The target was an Rrf2 family transcriptional regulator from Alphaproteobacteria, or possibly one domain of it. Its site was a mostly helical surface that included a short loop of glutamate, isoleucine and proline. All structures and binding effects described here, however plausible, were computed and not measured.

Target sequence: MMLTTKGRYAVMALADMLSNHANDLPITLHQISARQEIPLNYLEQIFSMLKRNNIVISFKGPGGGYKIHRPLNEVNIADIIHAVEESIKMTRCNPAENGGCMSTNTKCLVHDLWNELGNKIENYLESITLDDLKNGTIIK

Starting minibinder, 73 residues: GPVELDPDDFRRYVRALRARARERGLPEEDFVRFVEELQARLSPKFPDGDDFVFDSADEAERAFLDPLEAFLS

Predicted structure:
Amino acid sequence: MMLTTKGRYAVMALADMLSNHANDLPITLHQISARQEIPLNYLEQIFSMLKRNNIVISFKGPGGGYKIHRPLNEVNIADIIHAVEESIKMTRCNPAENGGCMSTNTKCLVHDLWNELGNKIENYLESITLDDLKNGTIIK
Amino acid sequence: GPVELDPDDFRRYVRALRARARERGLPEEDFVRFVEELQARLSPKFPDGDDFVFDSADEAERAFLDPLEAFLS
């Protein structure tokens, strides 16, 4: 797993919604953009991907915006990262492409290091739900 | 030379603007509207990109600060 700017800001945006989910009203991207200081066009891309992955739902018209779609204890942080990174190439060392890192049938010395780090990051983020984030129970 | 503002750069600039607006007593609701208007002004200049590109760091800073000062006056 690679932690990108899109992944970071997706988590920040959803955390903002958790903090501002008073009265069960939809939250606009303009509100999130202003509070979290994230460019609106960047949030539009992020929320398009989150909606496609059923993490958020949109409400049209006046008083519209977004809500988190799924129960907070059923969405983990890794789900959010994967949802916004689905269309982004990782690195040239992509195992699916086989020749991306090394074409001589020898691994780059750091290939296994980065792969193991990515696995540890993913395992941690899989263990943290949006409910855990809301309650601050993030030490695992 | 030219500078490219990624989302982290944008966030830093807007945070500085928020501090300035708060110092001048601007209500948060009005600051939200200002940021919305600022982004609408910037977006047509960069229709293809995720990042804002300016000729210099000074130009980038003025593109954020000058509209706030006008808004506050």
């Amino acid at each position: 797993m690679m932690l990108t700017t899109k992944g970071r800001y997706a988590v920040m945006a959803l955390a903002d919604m958790l903090s501002n989910h008073a009265n069960d009203l939809p939250i606009t991207l303009h509100q999130i953009s202003a509070r979290q200081e994230i460019p609106l066009n960047y949030l539009e891309q992020i929320f398009s991907m989150l909606k496609r992955n059923n993490i958020v739902i949109s409400f049209k018209g006046p008083g519209g915006g977004y809500k988190i779609h799924r129960p907070l204890n059923e969405v983990n942080i890794a789900d959010i990262i994967h949802a916004v990174e689905e269309s982004i190439k990782m690195t040239r060392c992509n195992p699916a492409e086989n020749g991306g890192c090394m074409s001589t049938n020898t691994k780059c010395l750091v290939h296994d290091l980065w792969n193991e780090l990515g696995n540890k990051i993913e395992n941690y983020l899989e263990s943290i739900t949006l409910d855990d984030l809301k309650n601050g129970t993030i030490i695992k | 030379g030219p500078v490219e503002l990624d989302p982290d750069d944008f966030r830093r600039y807007v945070r500085a603007l928020r501090a300035r607006a708060r110092e001048r007593g601007l209500p948060e609701e009005d600051f939200v509207r200002f940021v919305e208007e600022l982004q609408a002004r910037l977006s047509p200049k960069f229709p293809d990109g995720d990042d804002f590109v300016f000729d210099s760091a000074d130009e980038a800073e003025r593109a954020f600060l000058d509209p706030l000062e006008a808004f506050l006056s």

In the starting model, the binder's first helix lay against target Arg8, Tyr9 and the loop from Glu37 to Pro39. Its second helix reached target His30, Ser33, Ala34 and Leu40, and a binder loop met target Gln45. Each mutant was made from the template, the best design up to that point, and every mutation was in the binder.

## Mutant 1

With glutamine in place of Arg11, leucine in place of Lys45 and tyrosine in place of Pro47, predicted binding came out stronger than for the starting design. Gln11, in the first helix, kept the arginine's hydrogen bond to the backbone of target Gln36 and its contact with Glu37, but not its packing against Tyr9. Leu45, like the lysine, made no lasting contact.

In the loop, where proline had been idle, Tyr47 rested against target Asn41 and hydrogen-bonded to Gln45. Binder Ser43 also gained a hydrogen bond to target Asn41, and the backbone of binder Gly49 one to target Gln45. This wider polar footprint may explain the gain, though no mutation was tested alone. All three were carried forward.

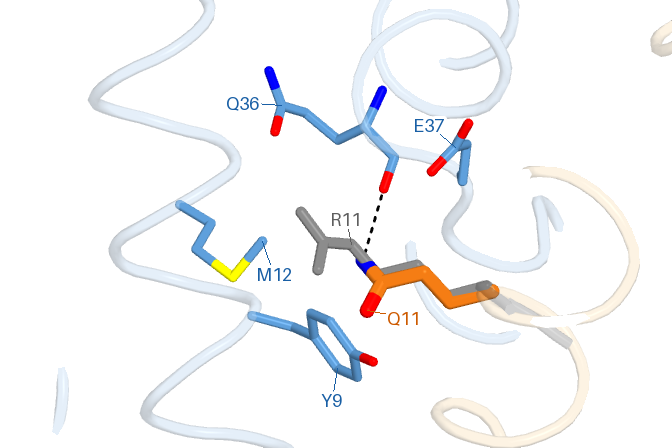
Glutamine (orange) in place of Arg11 (gray), with target Tyr9, Met12, Gln36 and Glu37 in blue. These views use one predicted model apiece and draw its polar contacts as dashes; the text counts only contacts that most of the models share.

## Mutant 2

Tryptophan in place of Asp8 yielded a binder predicted to grip far less firmly than the template. The aspartate, in the first helix, had formed a salt bridge with target Arg8 and a hydrogen bond with Tyr9. The mutant had no reliable bound model, but a neutral indole could not have replaced that charge pair.

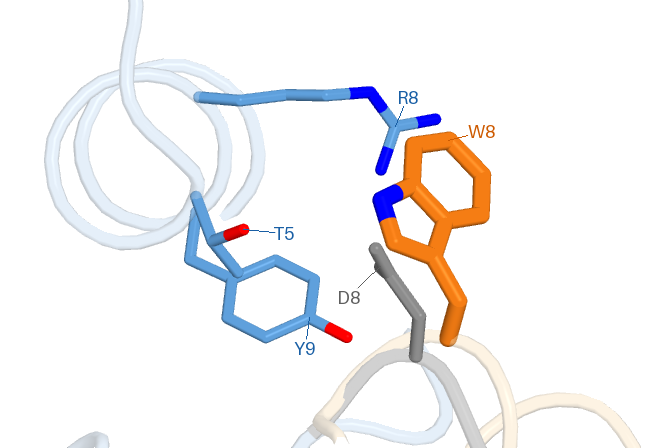
Tryptophan in place of Asp8, with target Thr5, Arg8 and Tyr9.

## Mutant 3

With glutamate in place of Pro7, computed binding was far weaker than for the template, and the binder's placement became uncertain. The proline had nestled among target Tyr9, Pro39 and Tyr42. Those rings presumably suited a compact nonpolar partner better than a flexible, charged one.

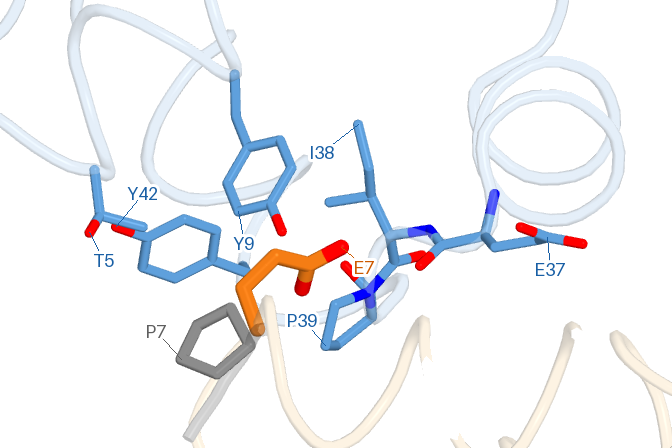
Glutamate in place of Pro7, overlaid on the template's pose, with target Tyr9, Pro39 and Tyr42.

## Mutant 4

The mutant with lysine in place of both Arg15 and Ser43, and valine in place of Phe52, sank far below the template in predicted affinity. Arg15 had formed a salt bridge with target Glu37, Ser43 had hydrogen-bonded to Asn41, and Phe52, on a strand, had leaned on Pro39. Lysine kept the charge at position 15 without arginine's broad hydrogen-bonding group, and valine had less reach than phenylalanine. No dependable pose emerged, and the cost could not be divided among the mutations.

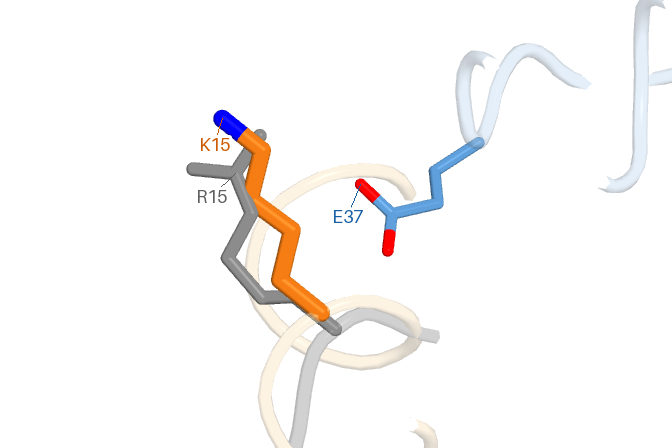
Lysine in place of Arg15, with target Glu37.

## Mutant 5

Alanine in place of Pro7, asparagine in place of Gln11 and valine in place of Phe52 gave a far looser predicted grip than the template's. The complex could not be modelled with confidence. All three side chains were smaller, so they may have drawn back from target Pro39, which Pro7 and Phe52 had both touched, and from the Gln36 backbone that Gln11 had bonded to.

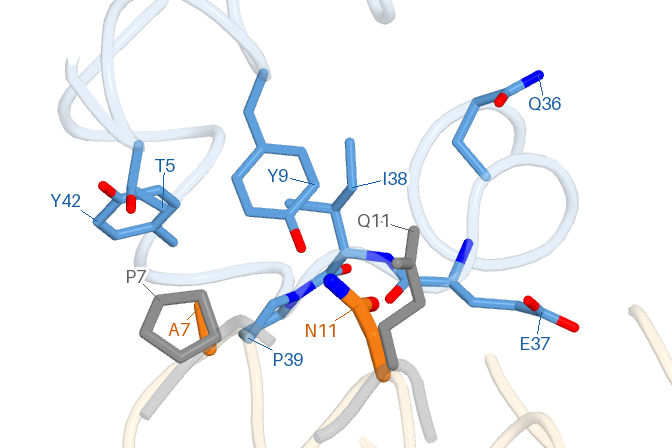
Alanine in place of Pro7 and asparagine in place of Gln11, overlaid on the template's pose, with target Tyr9, Gln36, Glu37, Pro39 and Tyr42.

## Mutant 6

With aspartate in place of both Glu36 and Ser43, predicted binding came out far weaker than for the template. On the second helix, Glu36 had lain against target His30 and Ser43 had hydrogen-bonded to Asn41. Aspartate is short, favors helices poorly and cannot donate a hydrogen bond from its side chain. Without a trustworthy pose, it was unclear which position suffered.

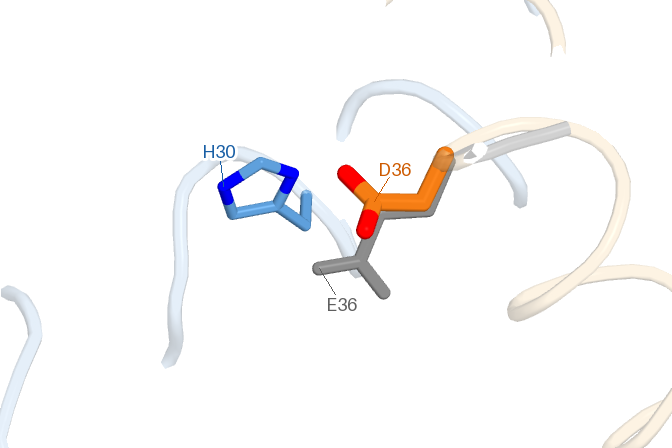
Aspartate in place of Glu36, with target His30.

## Mutant 7

The mutant with asparagine in place of Asp8 fell far below the template in computed affinity and had no well-defined pose. Asparagine nearly matches aspartate in shape and can still form hydrogen bonds, so the missing charge opposite target Arg8 was the likeliest cause.

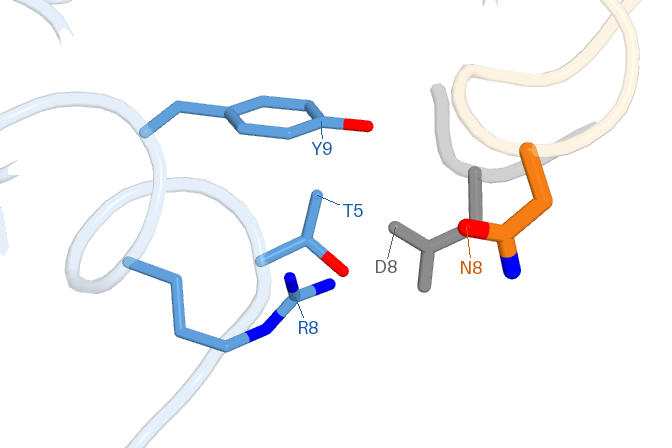
Asparagine in place of Asp8, with target Thr5, Arg8 and Tyr9.

## Mutant 8

Tyrosine in place of Asp8 and lysine in place of Arg15 yielded a binder expected to hold far less firmly than the template. Its placement was unresolved. The mutations affected the salt bridges to target Arg8 and Glu37, and given the earlier mutants, losing the aspartate could have been enough.

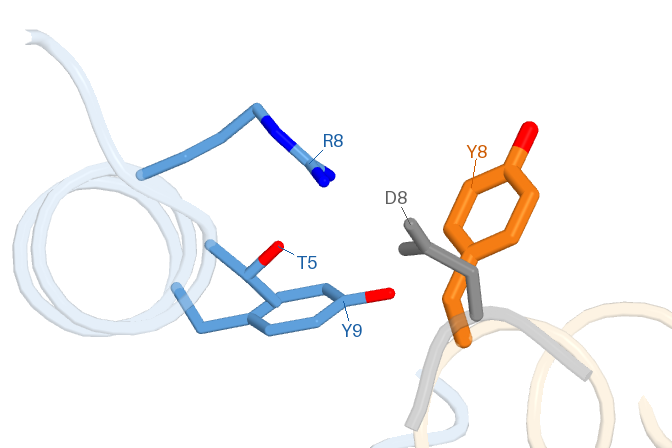
Tyrosine in place of Asp8, overlaid on the template's pose, with target Thr5, Arg8 and Tyr9.

## Mutant 9

With serine in place of Gly49, modelled binding was far weaker than for the template, with no convincing pose. The glycine had hydrogen-bonded to target Gln45 through its backbone. Serine has the same backbone atoms, so the loop may have needed a conformation, or a close approach, that only glycine allowed.

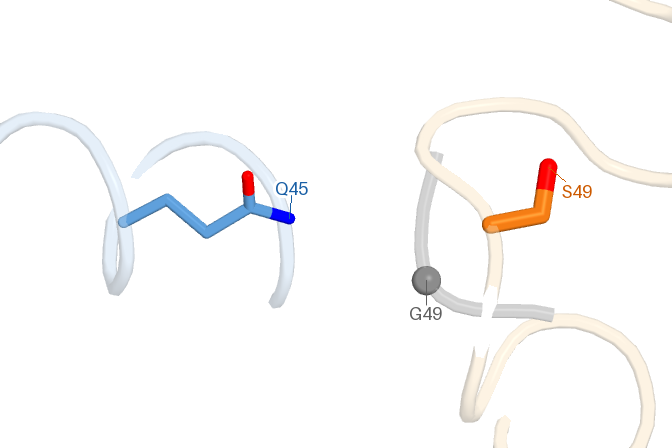
Serine in place of Gly49, with target Gln45.

## Mutant 10

The predicted affinity of the mutant with tryptophan in place of Val32 dropped far below the template's. The valine, on the second helix, had sat against target Ala34. No reliable complex was obtained, perhaps because the large indole crowded this spot.

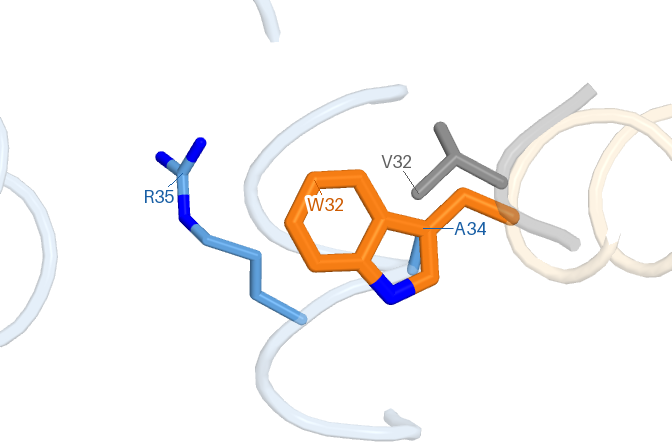
Tryptophan in place of Val32, with target Ala34 and Arg35.

## Mutant 11

Lysine in place of Gln39 and phenylalanine in place of Tyr47 produced a far weaker computed grip than the template's, and an uncertain pose. Gln39 had hydrogen-bonded to target Ser33 and the Leu40 backbone, a role suited to an amide that both donates and accepts. Lysine can only donate, and phenylalanine lacks the hydroxyl that Tyr47 could offer target Gln45. Either change may have mattered.

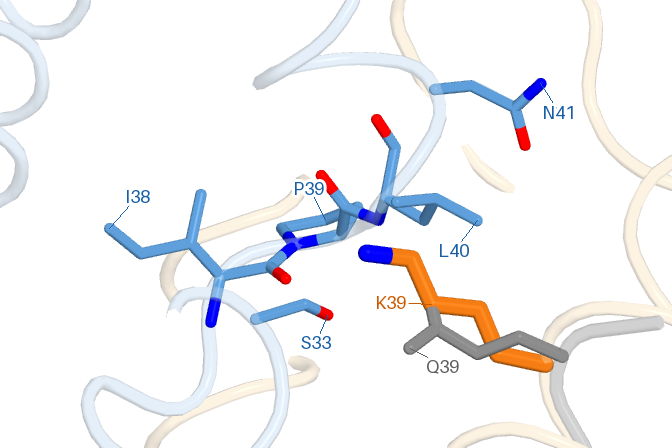
Lysine in place of Gln39, overlaid on the template's pose, with target Ser33, Pro39 and Leu40.

## Mutant 12

With serine in place of Asp8, predicted binding came out far weaker than for the template, and no credible pose was found. A small hydroxyl served no better than an amide or an aromatic ring, again suggesting that target Arg8 needed a negative partner.

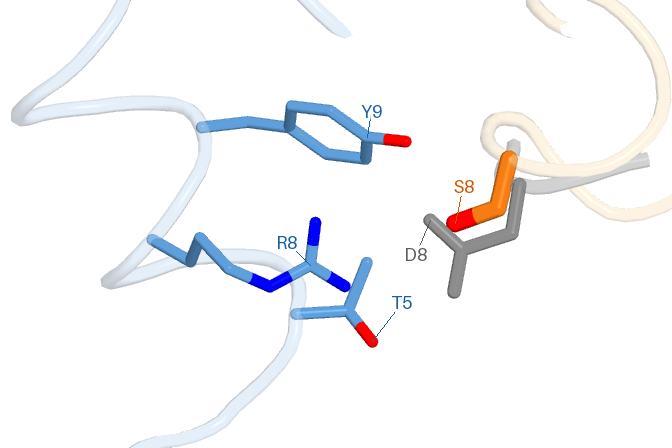
Serine in place of Asp8, with target Thr5, Arg8 and Tyr9.

## Mutant 13

The mutant with tyrosine in place of Arg18 and glutamine in place of both Tyr47 and Asp50 sank far below the template in expected affinity. Arg18 had paired with target Glu37 and hydrogen-bonded to the Ala34 backbone. Tyr47 had engaged target Asn41 and Gln45, while Asp50 had only grazed Gln45. Losing the arginine's charge was a plausible cause, but it was not isolated and the pose was unreliable.

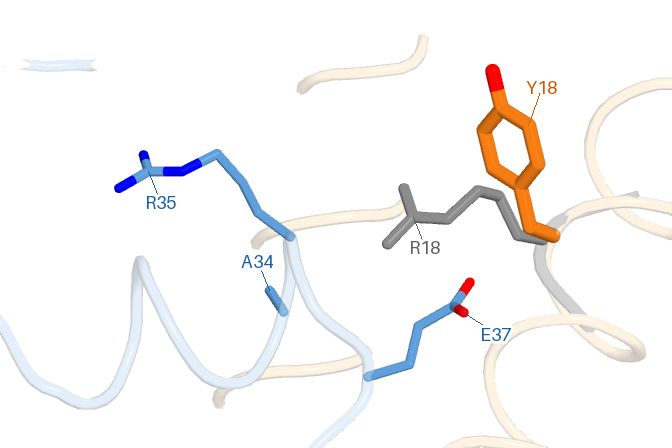
Tyrosine in place of Arg18, overlaid on the template's pose, with target Ala34, Arg35 and Glu37.

## Mutant 14

Threonine in place of Glu36 and asparagine in place of Ser43 yielded a binder predicted to grip more firmly than the template. Both kept the existing contacts, Thr36 against target His30 and Asn43 hydrogen-bonded to Asn41. The differences lay in the binder's loop: Asp50 gained a salt bridge with target Lys6, packing against Tyr42 and a hydrogen bond to Gln45, while Tyr47 lost its bond to Gln45.

The neutral pair, unlike the aspartates tried at these positions, may have let the loop settle closer. Both mutations joined the template.

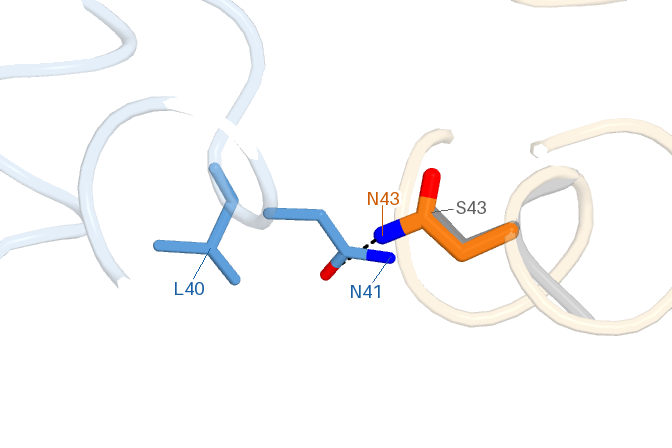
Asparagine in place of Ser43, with target Leu40 and Asn41.

## Mutant 15

With arginine in place of Gln11, tyrosine in place of Asn43 and alanine in place of Pro44, computed binding was far weaker than for the template. Arg11 added a salt bridge with target Glu37, Tyr43 packed against and hydrogen-bonded to Leu40 and Asn41, and Tyr47 gained a bond to Asn41. Position 44 stayed off the interface.

However, binder Asp50 lost its hold on target Lys6, Tyr42 and Gln45. The bulkier tyrosine or the loss of the rigid proline may have displaced the loop, at a cost the new contacts did not repay.

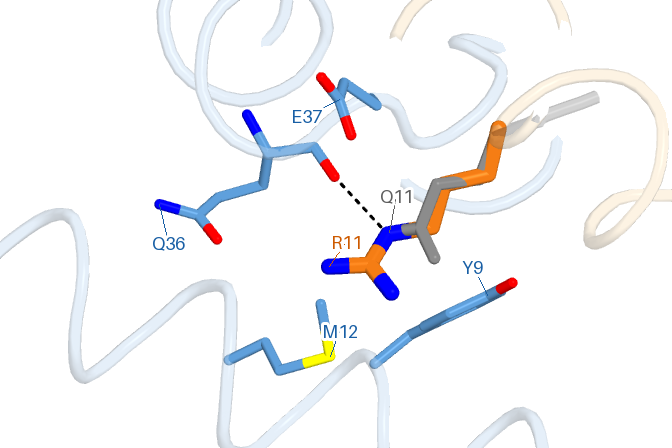
Arginine in place of Gln11, with target Tyr9, Met12, Gln36 and Glu37.

## Mutant 16

The mutant with glutamate in place of both Ala19 and Thr36 fell far below the template in predicted affinity. Position 19 made no steady contact before or after, and Glu36 touched target His30 as threonine had. Binder Pro7 gained a backbone hydrogen bond to target Tyr9, and Asp50 lost its bond to Gln45. These small shifts did not explain so large a drop.

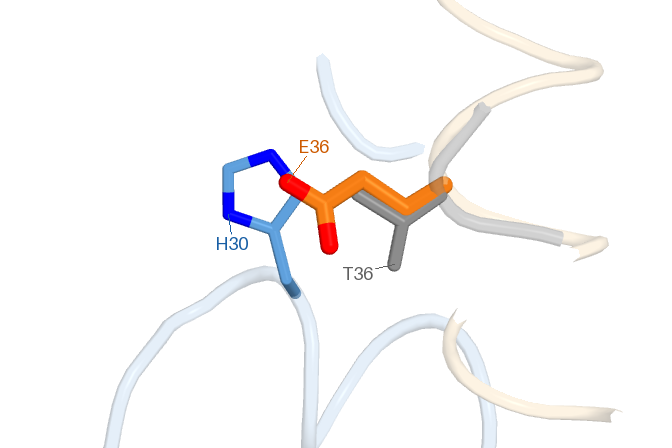
Glutamate in place of Thr36, with target His30.

## Mutant 17

Tyrosine in place of Leu17 gave a firmer predicted grip than the template's. Neither side chain, in the first helix, made steady contact with the target. Neighboring Arg18 gained packing against target Glu37, while Thr36 left target His30 and Asp50 lost its bond to Gln45. The effect was presumably indirect, perhaps through the binder's own packing. The mutation was kept.

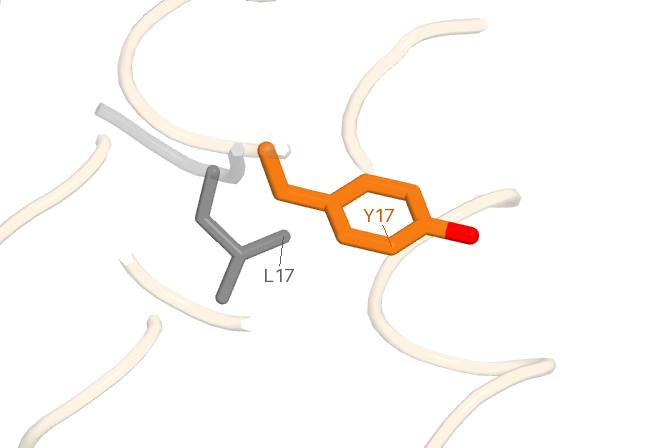
Tyrosine in place of Leu17, with no target residue near enough to be drawn.

## The resulting design

Mutant 17 was the best overall, with a confidently modelled interface and far stronger predicted binding than the starting design. It carried Gln11, Tyr17, Thr36, Asn43, Leu45 and Tyr47.

Final sequence: GPVELDPDDFQRYVRAYRARARERGLPEEDFVRFVTELQARLNPLFYDGDDFVFDSADEAERAFLDPLEAFLS

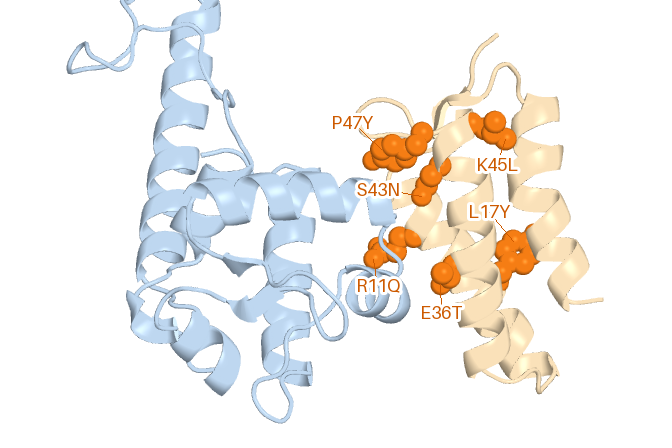
The final complex, with the target in pale blue, the binder in pale orange and the mutated side chains as orange spheres.

## What the target wanted

Along the binder's first helix, the predictions favored Asp8 opposite target Arg8 and Tyr9, and a compact, nonpolar Pro7 among the target's rings. Binder Phe10 and Val14 covered the target loop around Glu37, Gln11 bonded to target Tyr9 and the Gln36 backbone, and Arg15 and Arg18 paired with Glu37. The arginines were changed only in combinations, and Phe10 and Val14 never, so their individual importance was less certain.

Farther along, the models favored neutral amides at binder positions 39 and 43, facing target Ser33, Leu40 and Asn41, with threonine at 36. Binder Tyr47, Gly49 and Asp50 engaged target Asn41, Gln45 and Lys6 respectively, and Phe52 rested on Pro39. Tyrosine was preferred to leucine at 17, away from the interface.

The predictions argued most directly against neutralizing Asp8, putting an acid at position 7, giving Gly49 a side chain or placing a bulky ring at 32. More tentatively, they disfavored adding contacts at the expense of those made by Asp50.